Side-chain substitutions in a minibinder against a VapC family toxin

The surface covered by the binder was a largely helical, nonpolar stretch of a bacterial type II toxin-antitoxin system VapC family toxin, studded with aromatic side chains and bordered by a few charged ones. The binder was a helical miniprotein of 63 residues. All structures and binding effects described here were predicted by calculation, and none was measured.

Target sequence: MDLLLDTSAVLLFLEDSKRLPASIKTTIQSADHQCFVSIASAWEIAIKAAIGKLSIGYRVEPGLRLALMSNGIEVLPVTWEDIGRVEMLPRHHGDPFDRLLIVQAMRLGLHAVTPDEAWDDYGVSRLWA

Starting binder sequence: MTEEELREAKEVLQREILEFARSKSEQGQILGVLSTMLVAEADSVEEGRQILEATKEDINRID

In silico complex, binder last:
């Protein structure tokens, strides 16, 4: 099964946080799964760090990019198709950024790694301990 | 400020981002759209303005 990590999940994984369930950490590290993160998550991190809303101990470029590469996490581009699909998405989730990630998971048939139960309303298979 | 006034102020910022991005590459335009989503989540007009300024700086660096 292939996985899409939401922004919070990838941050918890990279900081080795205890808030990431151990079973999820093991699953992300497993060679049996291809893991993805959206470029939208990287952009969200970069902008929030720049305005002081997010504190991370490294620079997004090159720090985040290299950390993703070293963990075998592939970065997904955002396309105009993805943006258009957000417009059609039912309003179960109000956060527009998470709505974009949901669209990408649906389009690519990915399982979501997220603590956010609102994703369940879209029929996306969700992993969280 | 009322919730409607905040929403309307954020809409102004979102339009400003898209107008800025209109003259940029396709990648810059997509990043501009992503930043309008961040503005939608902002808790204040000041946060939204900070997002706009950071977006302009970062898109210019890429383009």
């Amino acid at each position: 099964m292939d996985l899409l990590l939401d922004t919070s999940a990838v941050l918890l994984f990279l900081e080795d946080s205890k808030r990431l369930p151990a079973s999820i950490k093991t699953t992300i590290q497993s060679a049996d799964h291809q893991c993805f993160v959206s470029i939208a998550s990287a952009w969200e991190i970069a902008i929030k760090a720049a305005i002081g809303k997010l504190s991370i101990g490294y620079r997004v470029e090159p720090g985040l990019r290299l950390a993703l590469m070293s963990n075998g996490i592939e970065v997904l581009p955002v396309t105009w198709e993805d943006i258009g699909r957000v417009e059609m998405l039912p309003r179960h989730h109000g956060d527009p950024f998470d709505r974009l990630l949901i669209v990408q998971a649906m389009r690519l048939g990915l399982h979501a790694v997220t603590p956010d139960e609102a994703w369940d309303d879209y029929g996306v298979s969700r992993l969280w301990a | 400020m009322t919730e409607e006034e905040l929403r309307e102020a954020k809409e102004v910022l979102q339009r400003e981002i898209l107008e800025f991005a209109r003259s940029k590459s396709e990648q810059g335009q997509i990043l501009g759209v992503l930043s309008t989503m961040l503005v939608a989540e902002a808790d204040s007009v000041e946060e939204g303005r900070q997002i706009l300024e950071a977006t302009k700086e970062d898109i210019n660096r890429i383009d």

In the starting model, the binder's second helix ran from target W80 and I83, past W43, to P96 and F97. Its third helix lay along target W43, I47, I51 and K53. Every substitution was made in the binder, and each design was compared with the template, the best design up to that point.

The first design, M37R, was strongly disfavored by the calculation. The methionine, in the second helix, had rested against target P96 and F97, whereas the arginine variant could not be placed reliably on the target. A charged group was probably too costly to bury against these nonpolar rings.

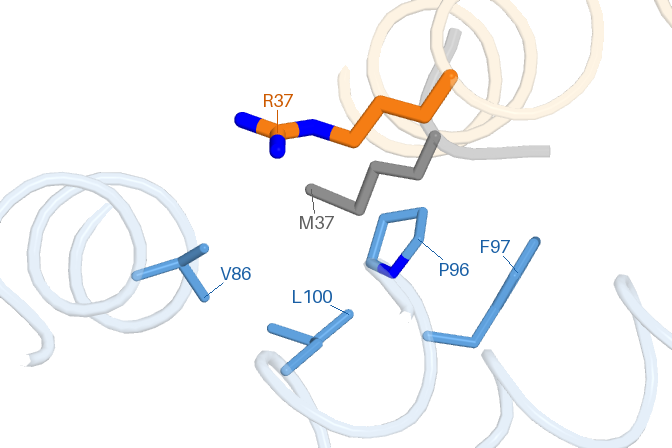
M37R near target V86, P96, F97 and L100, with the old side chain in gray, the new one in orange and target residues in blue. The close-ups each come from a single predicted structure, whose polar contacts are dashed; the text counts only contacts that most of the models share.

At the same position, the calculation favored M37W. Tryptophan kept the contacts with target P96 and F97 and reached further, to V86 and L100. Its broad ring system presumably filled this hydrophobic recess more completely, although contacts also shifted elsewhere, including the loss of hydrogen bonds from binder L31 and S35 to target W43. This design became the template.

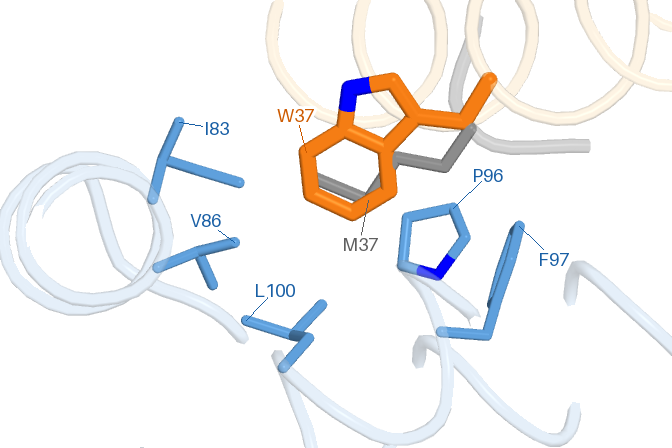
M37W among target I83, V86, P96, F97 and L100.

Combining L34V with Q50F was heavily disfavored. Binder L34, in the second helix, had nestled among target A40, W43, F97 and L100, while Q50, in the third, had touched target I51. No dependable binding arrangement emerged, and the effects of the smaller side chain and the new ring could not be separated.

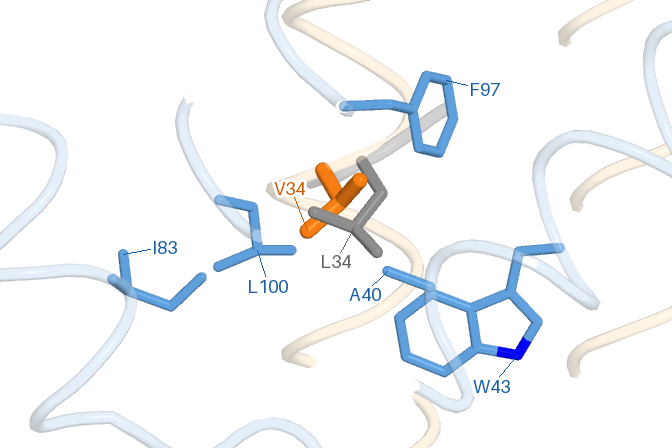
L34V beside target A40, W43, I83, F97 and L100.

L34M, made alone, was disfavored. Methionine still met target A40, W43 and F97 but missed L100, and binder W37 lost touch with target V86. Hydrogen bonds to target W43 returned without rescuing the design. A flexible, unbranched chain may have filled the site less snugly than leucine.

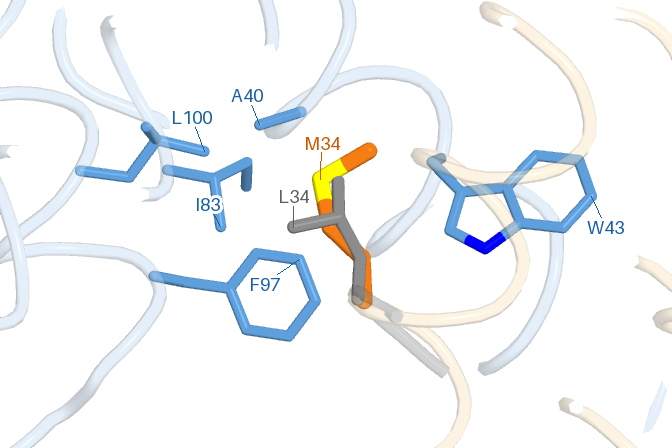
L34M with target A40, W43, I83, F97 and L100.

The pair L34Q and Q50Y was disfavored by a wide margin, and the binder's position on the target became uncertain. An amide would have been poorly suited to the leucine's nonpolar surroundings, but the tyrosine introduced near target I51 could also have contributed.

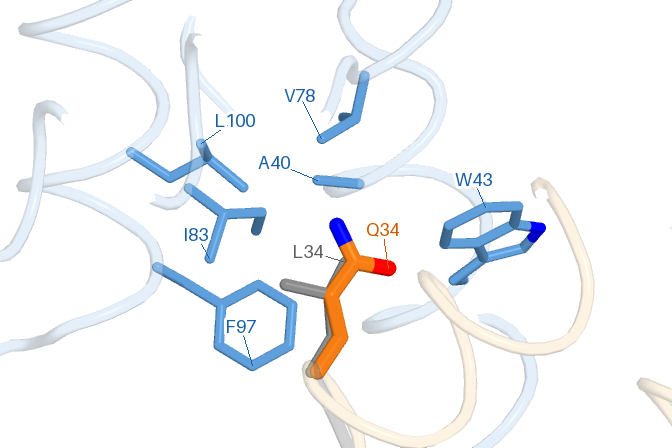
L34Q, laid onto the template's pose, near target A40, W43, V78, I83, F97 and L100.

The calculation disfavored L34I. Isoleucine retained target W43, F97 and L100 but no longer reached A40, and binder W37 lost its contact with target F97. Since the two side chains are isomers, the penalty pointed to shape: branching next to the backbone seemed to fit less well.

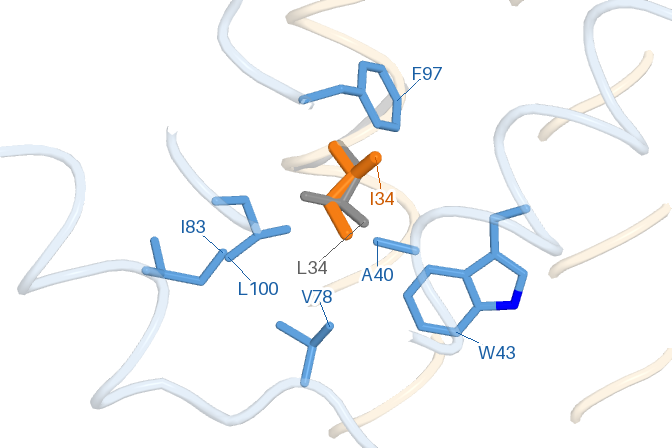
L34I facing target A40, W43, V78, I83, F97 and L100.

A design carrying I30V and E47W was strongly disfavored. In the template, binder I30 lay against target W43, V78, T79, W80 and I83, and binder E47 formed a salt bridge with target K53. The substitutions trimmed the former and removed the charge of the latter, and either or both might explain why no convincing complex was modelled.

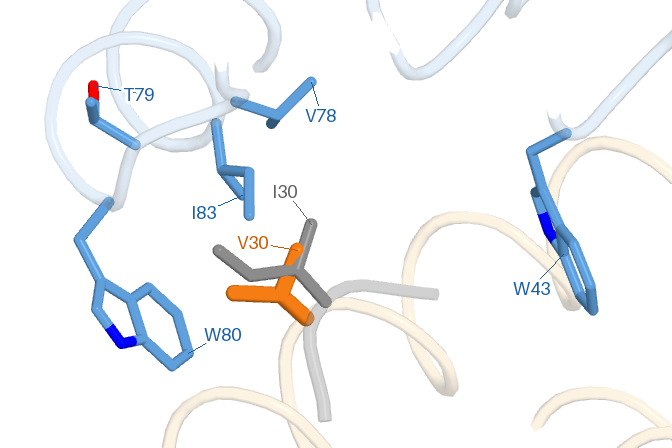
I30V against target W43, V78, T79, W80 and I83.

L34T by itself was sharply disfavored, leaving the binder without a well-defined placement. Threonine is shorter than leucine, branches next to the backbone and carries a hydroxyl group. It probably both underfilled the site between target W43 and F97 and brought polarity into it.

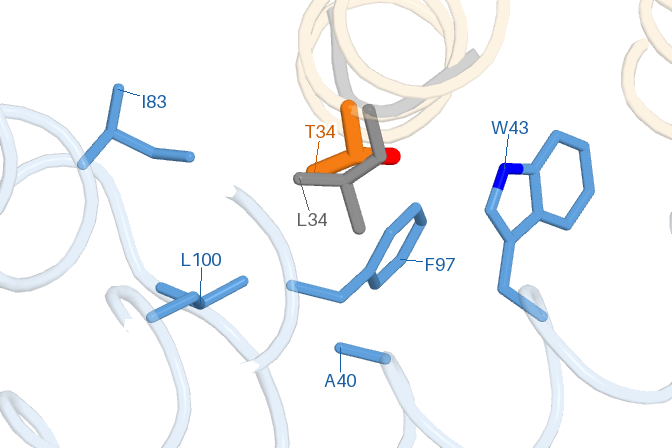
L34T near target A40, W43, I83, F97 and L100.

Together, E26K and T55Q were heavily disfavored by the calculation. Binder E26, in the second helix, had leaned on target W80, while T55, in the third, had only grazed target I47. The variant gave no trustworthy model of the complex, and these modest contacts did not explain so large an effect.

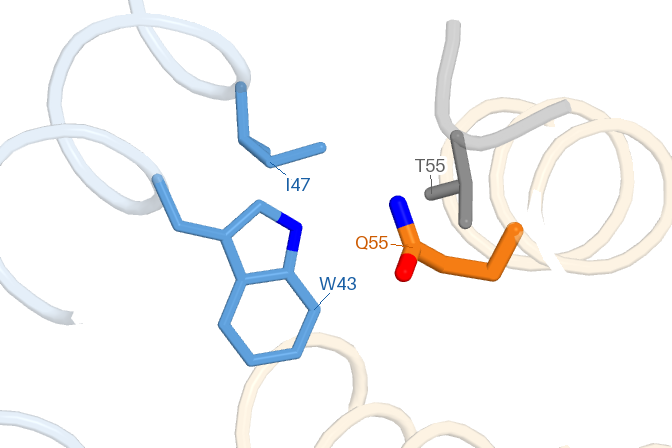
T55Q beside target W43 and I47.

The combination of S23D and D58R was favored. Binder position 23, in a loop, made no lasting contact with the target as either residue. In the third helix, D58 had merely brushed target A46 and I47, whereas R58 lay against W43, and binder Q29 also gained a contact with target W80. Arginine's long chain and flat, cationic end suit a tryptophan ring, which offered a plausible explanation, though neither substitution was tested alone. Both were carried into the new template.

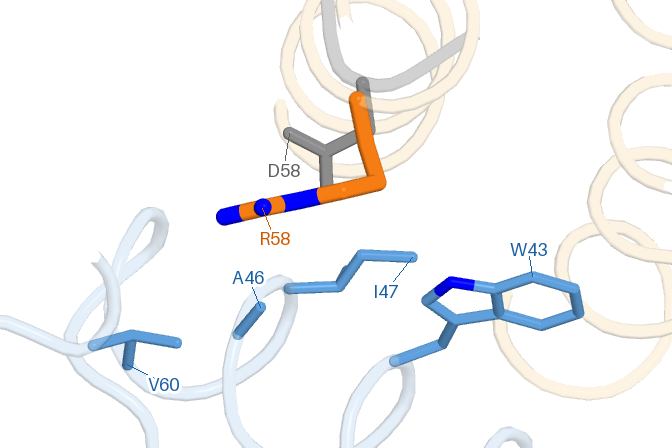
D58R with target W43, A46, I47 and V60.

W37F with R58M was disfavored. Phenylalanine kept target P96 and F97 but gave up the tryptophan's contacts with I83, V86 and L100. Methionine at binder position 58, by contrast, touched target A46 and I47 as well as W43. The smaller ring was a reasonable suspect, but the loss of the arginine's charge could also have mattered.

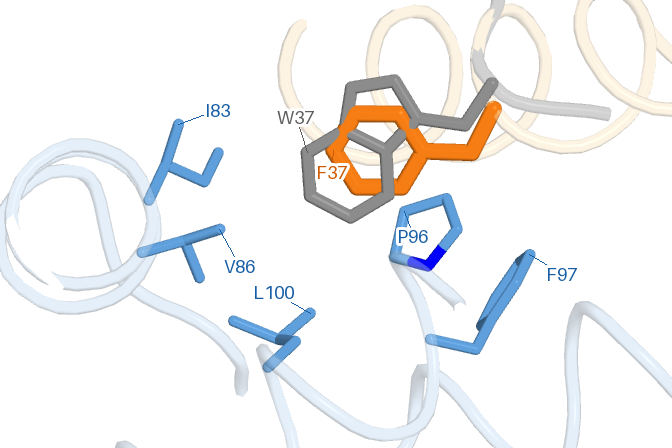
W37F among target I83, V86, P96, F97 and L100.

L31F was favored by the calculation. In the second helix, the leucine had touched only target W43, and phenylalanine extended this contact to I39. Binder S35 regained its hydrogen bond to target W43, and binder I59 settled against the same ring. Closer enclosure of that tryptophan appeared to outweigh contacts lost by binder L34 with target L100 and by binder W37 with target I83 and V86. The design was adopted as the template.

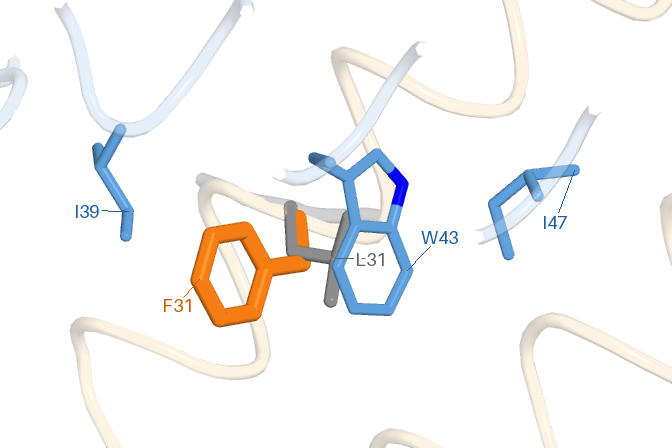
L31F beside target I39, W43 and I47.

Made singly in this template, L34V was disfavored. Valine held on to target W43 and F97 but, like isoleucine, failed to reach A40. A short side chain branched near the backbone apparently left part of the site empty.

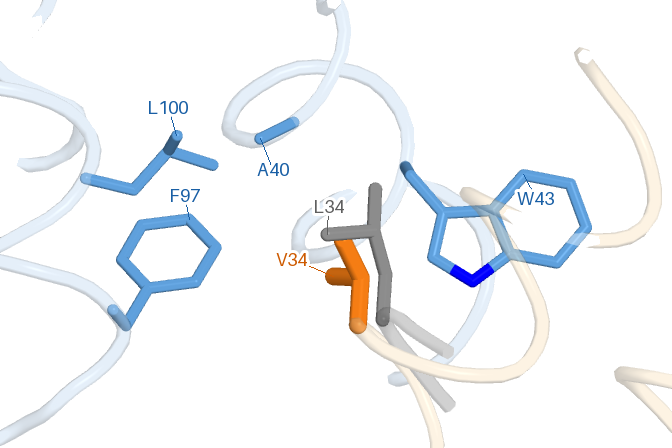
L34V with target A40, W43, F97 and L100.

The calculation disfavored I30F. The phenylalanine met the same target residues as the isoleucine, namely V78, T79, W80 and I83, so the contacts did not account for the result. The ring may simply have been an awkward fit in a space already well filled.

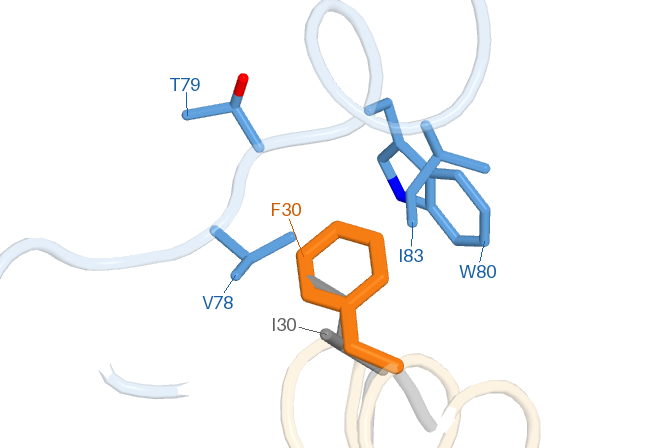
I30F against target V78, T79, W80 and I83.

E26S was neither clearly favored nor disfavored. Serine preserved the hydrogen bond to target W80 while giving up the glutamate's broader contact with the ring. This suggested that neither length nor negative charge was essential at this binder position. The template was kept.

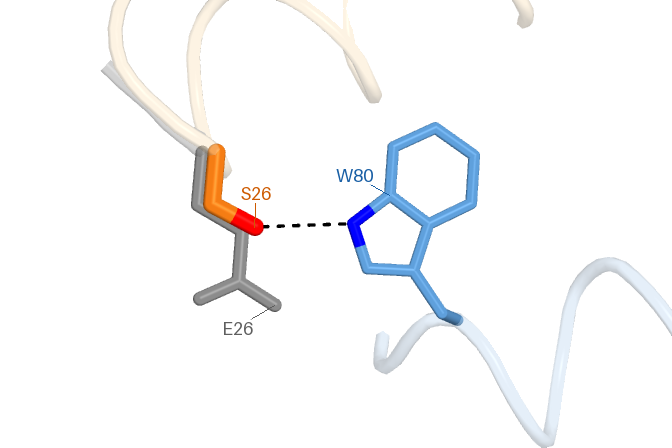
E26S next to target W80.

The calculation was essentially indifferent to R15E combined with I59V. Binder position 15, in the first helix, had no persistent target contact with either charge, and valine at position 59 touched target W43 as isoleucine had. With the interface so little altered, the neutral result was understandable, and neither substitution was retained.

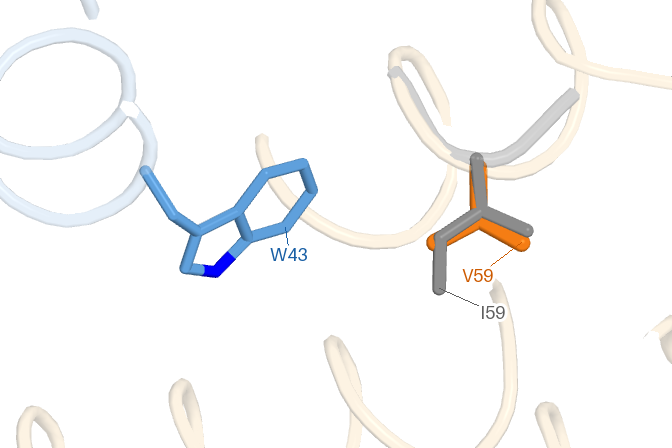
I59V beside target W43.

E47D also left the prediction about level. The shorter aspartate no longer lay along target K53 but still formed the salt bridge, suggesting that chain length mattered little as long as the charges could pair. The template again stood.

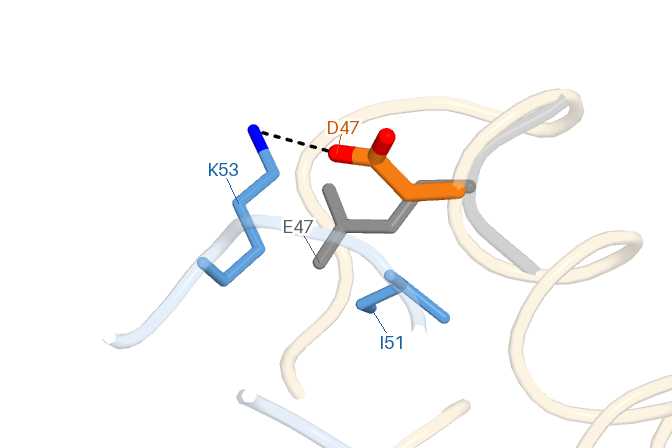
E47D near target I51 and K53.

The design containing F31L and R58N was disfavored. Returning to leucine removed the contact with target I39, and asparagine only skimmed A46 and I47 where arginine had rested on W43 and A46. Binder S35 and T55 also lost their interactions with target W43, although Q27 gained one. The result agreed with the earlier benefit of F31, but the asparagine's share remained unknown.

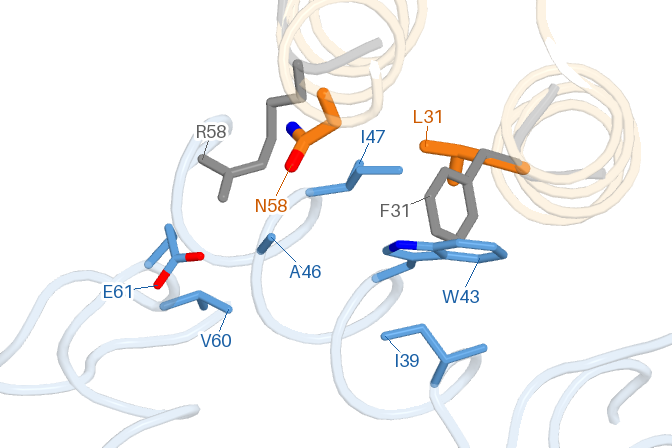
R58N and F31L around target I39, W43, A46, I47, V60 and E61.

L34N together with Q50N was strongly disfavored, and no reliable bound arrangement was found. Asparagine replaced the leucine lodged among target A40, W43 and F97, and also shortened the side chain that had touched target I51. Burial of a polar group at binder position 34 was a likely cause, consistent with L34T, but position 50 was never varied alone.

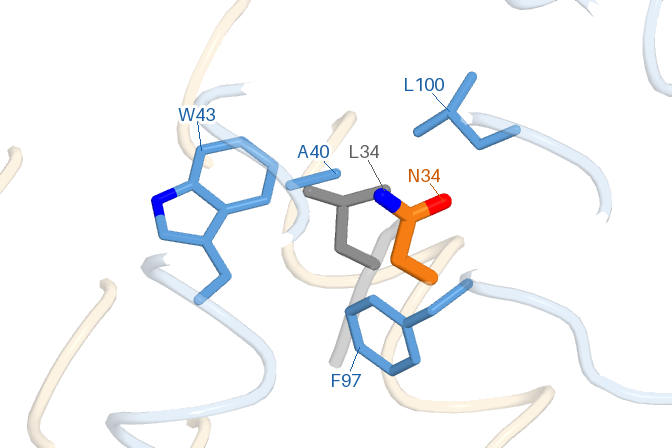
L34N among target A40, W43, F97 and L100.

The best design overall was therefore the template carrying S23D, L31F, M37W and D58R. The calculation strongly favored it over the starting binder and modelled its interface with confidence.

Final binder sequence: MTEEELREAKEVLQREILEFARDKSEQGQIFGVLSTWLVAEADSVEEGRQILEATKERINRID

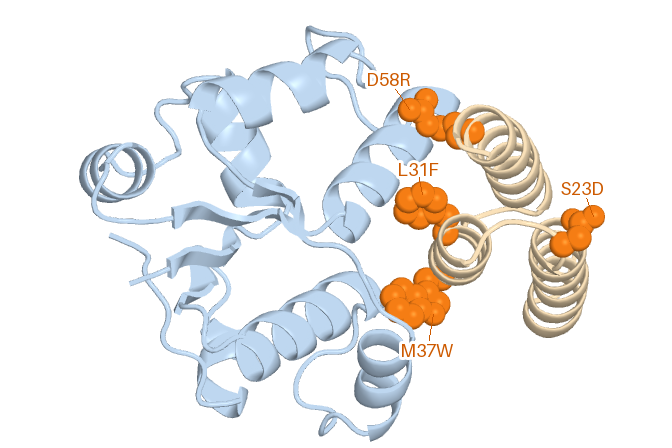
The final complex, with the target in pale blue, the binder in pale orange and side chains that differ from the start as orange spheres.

Taken together, the predictions favored a binder whose second helix presented closely fitted hydrophobic side chains. Position 34 called for leucine, set among target A40, W43 and F97, and even methionine, isoleucine and valine were disfavored there. Position 37 did best with tryptophan against target P96, F97 and L100, and position 31 with phenylalanine against target I39 and W43. At position 30, isoleucine suited the patch around target V78, W80 and I83 better than phenylalanine, so added bulk was not rewarded everywhere.

The favored designs also covered target W43 from the third helix with arginine at position 58, although its benefit was seen only alongside S23D. The edges were more tolerant, accepting glutamate or serine at binder position 26 as a hydrogen-bond partner for target W80, and either acidic residue at position 47 opposite target K53. The predictions argued most strongly against charged or polar side chains in the hydrophobic center of the interface, at binder positions 34 and 37.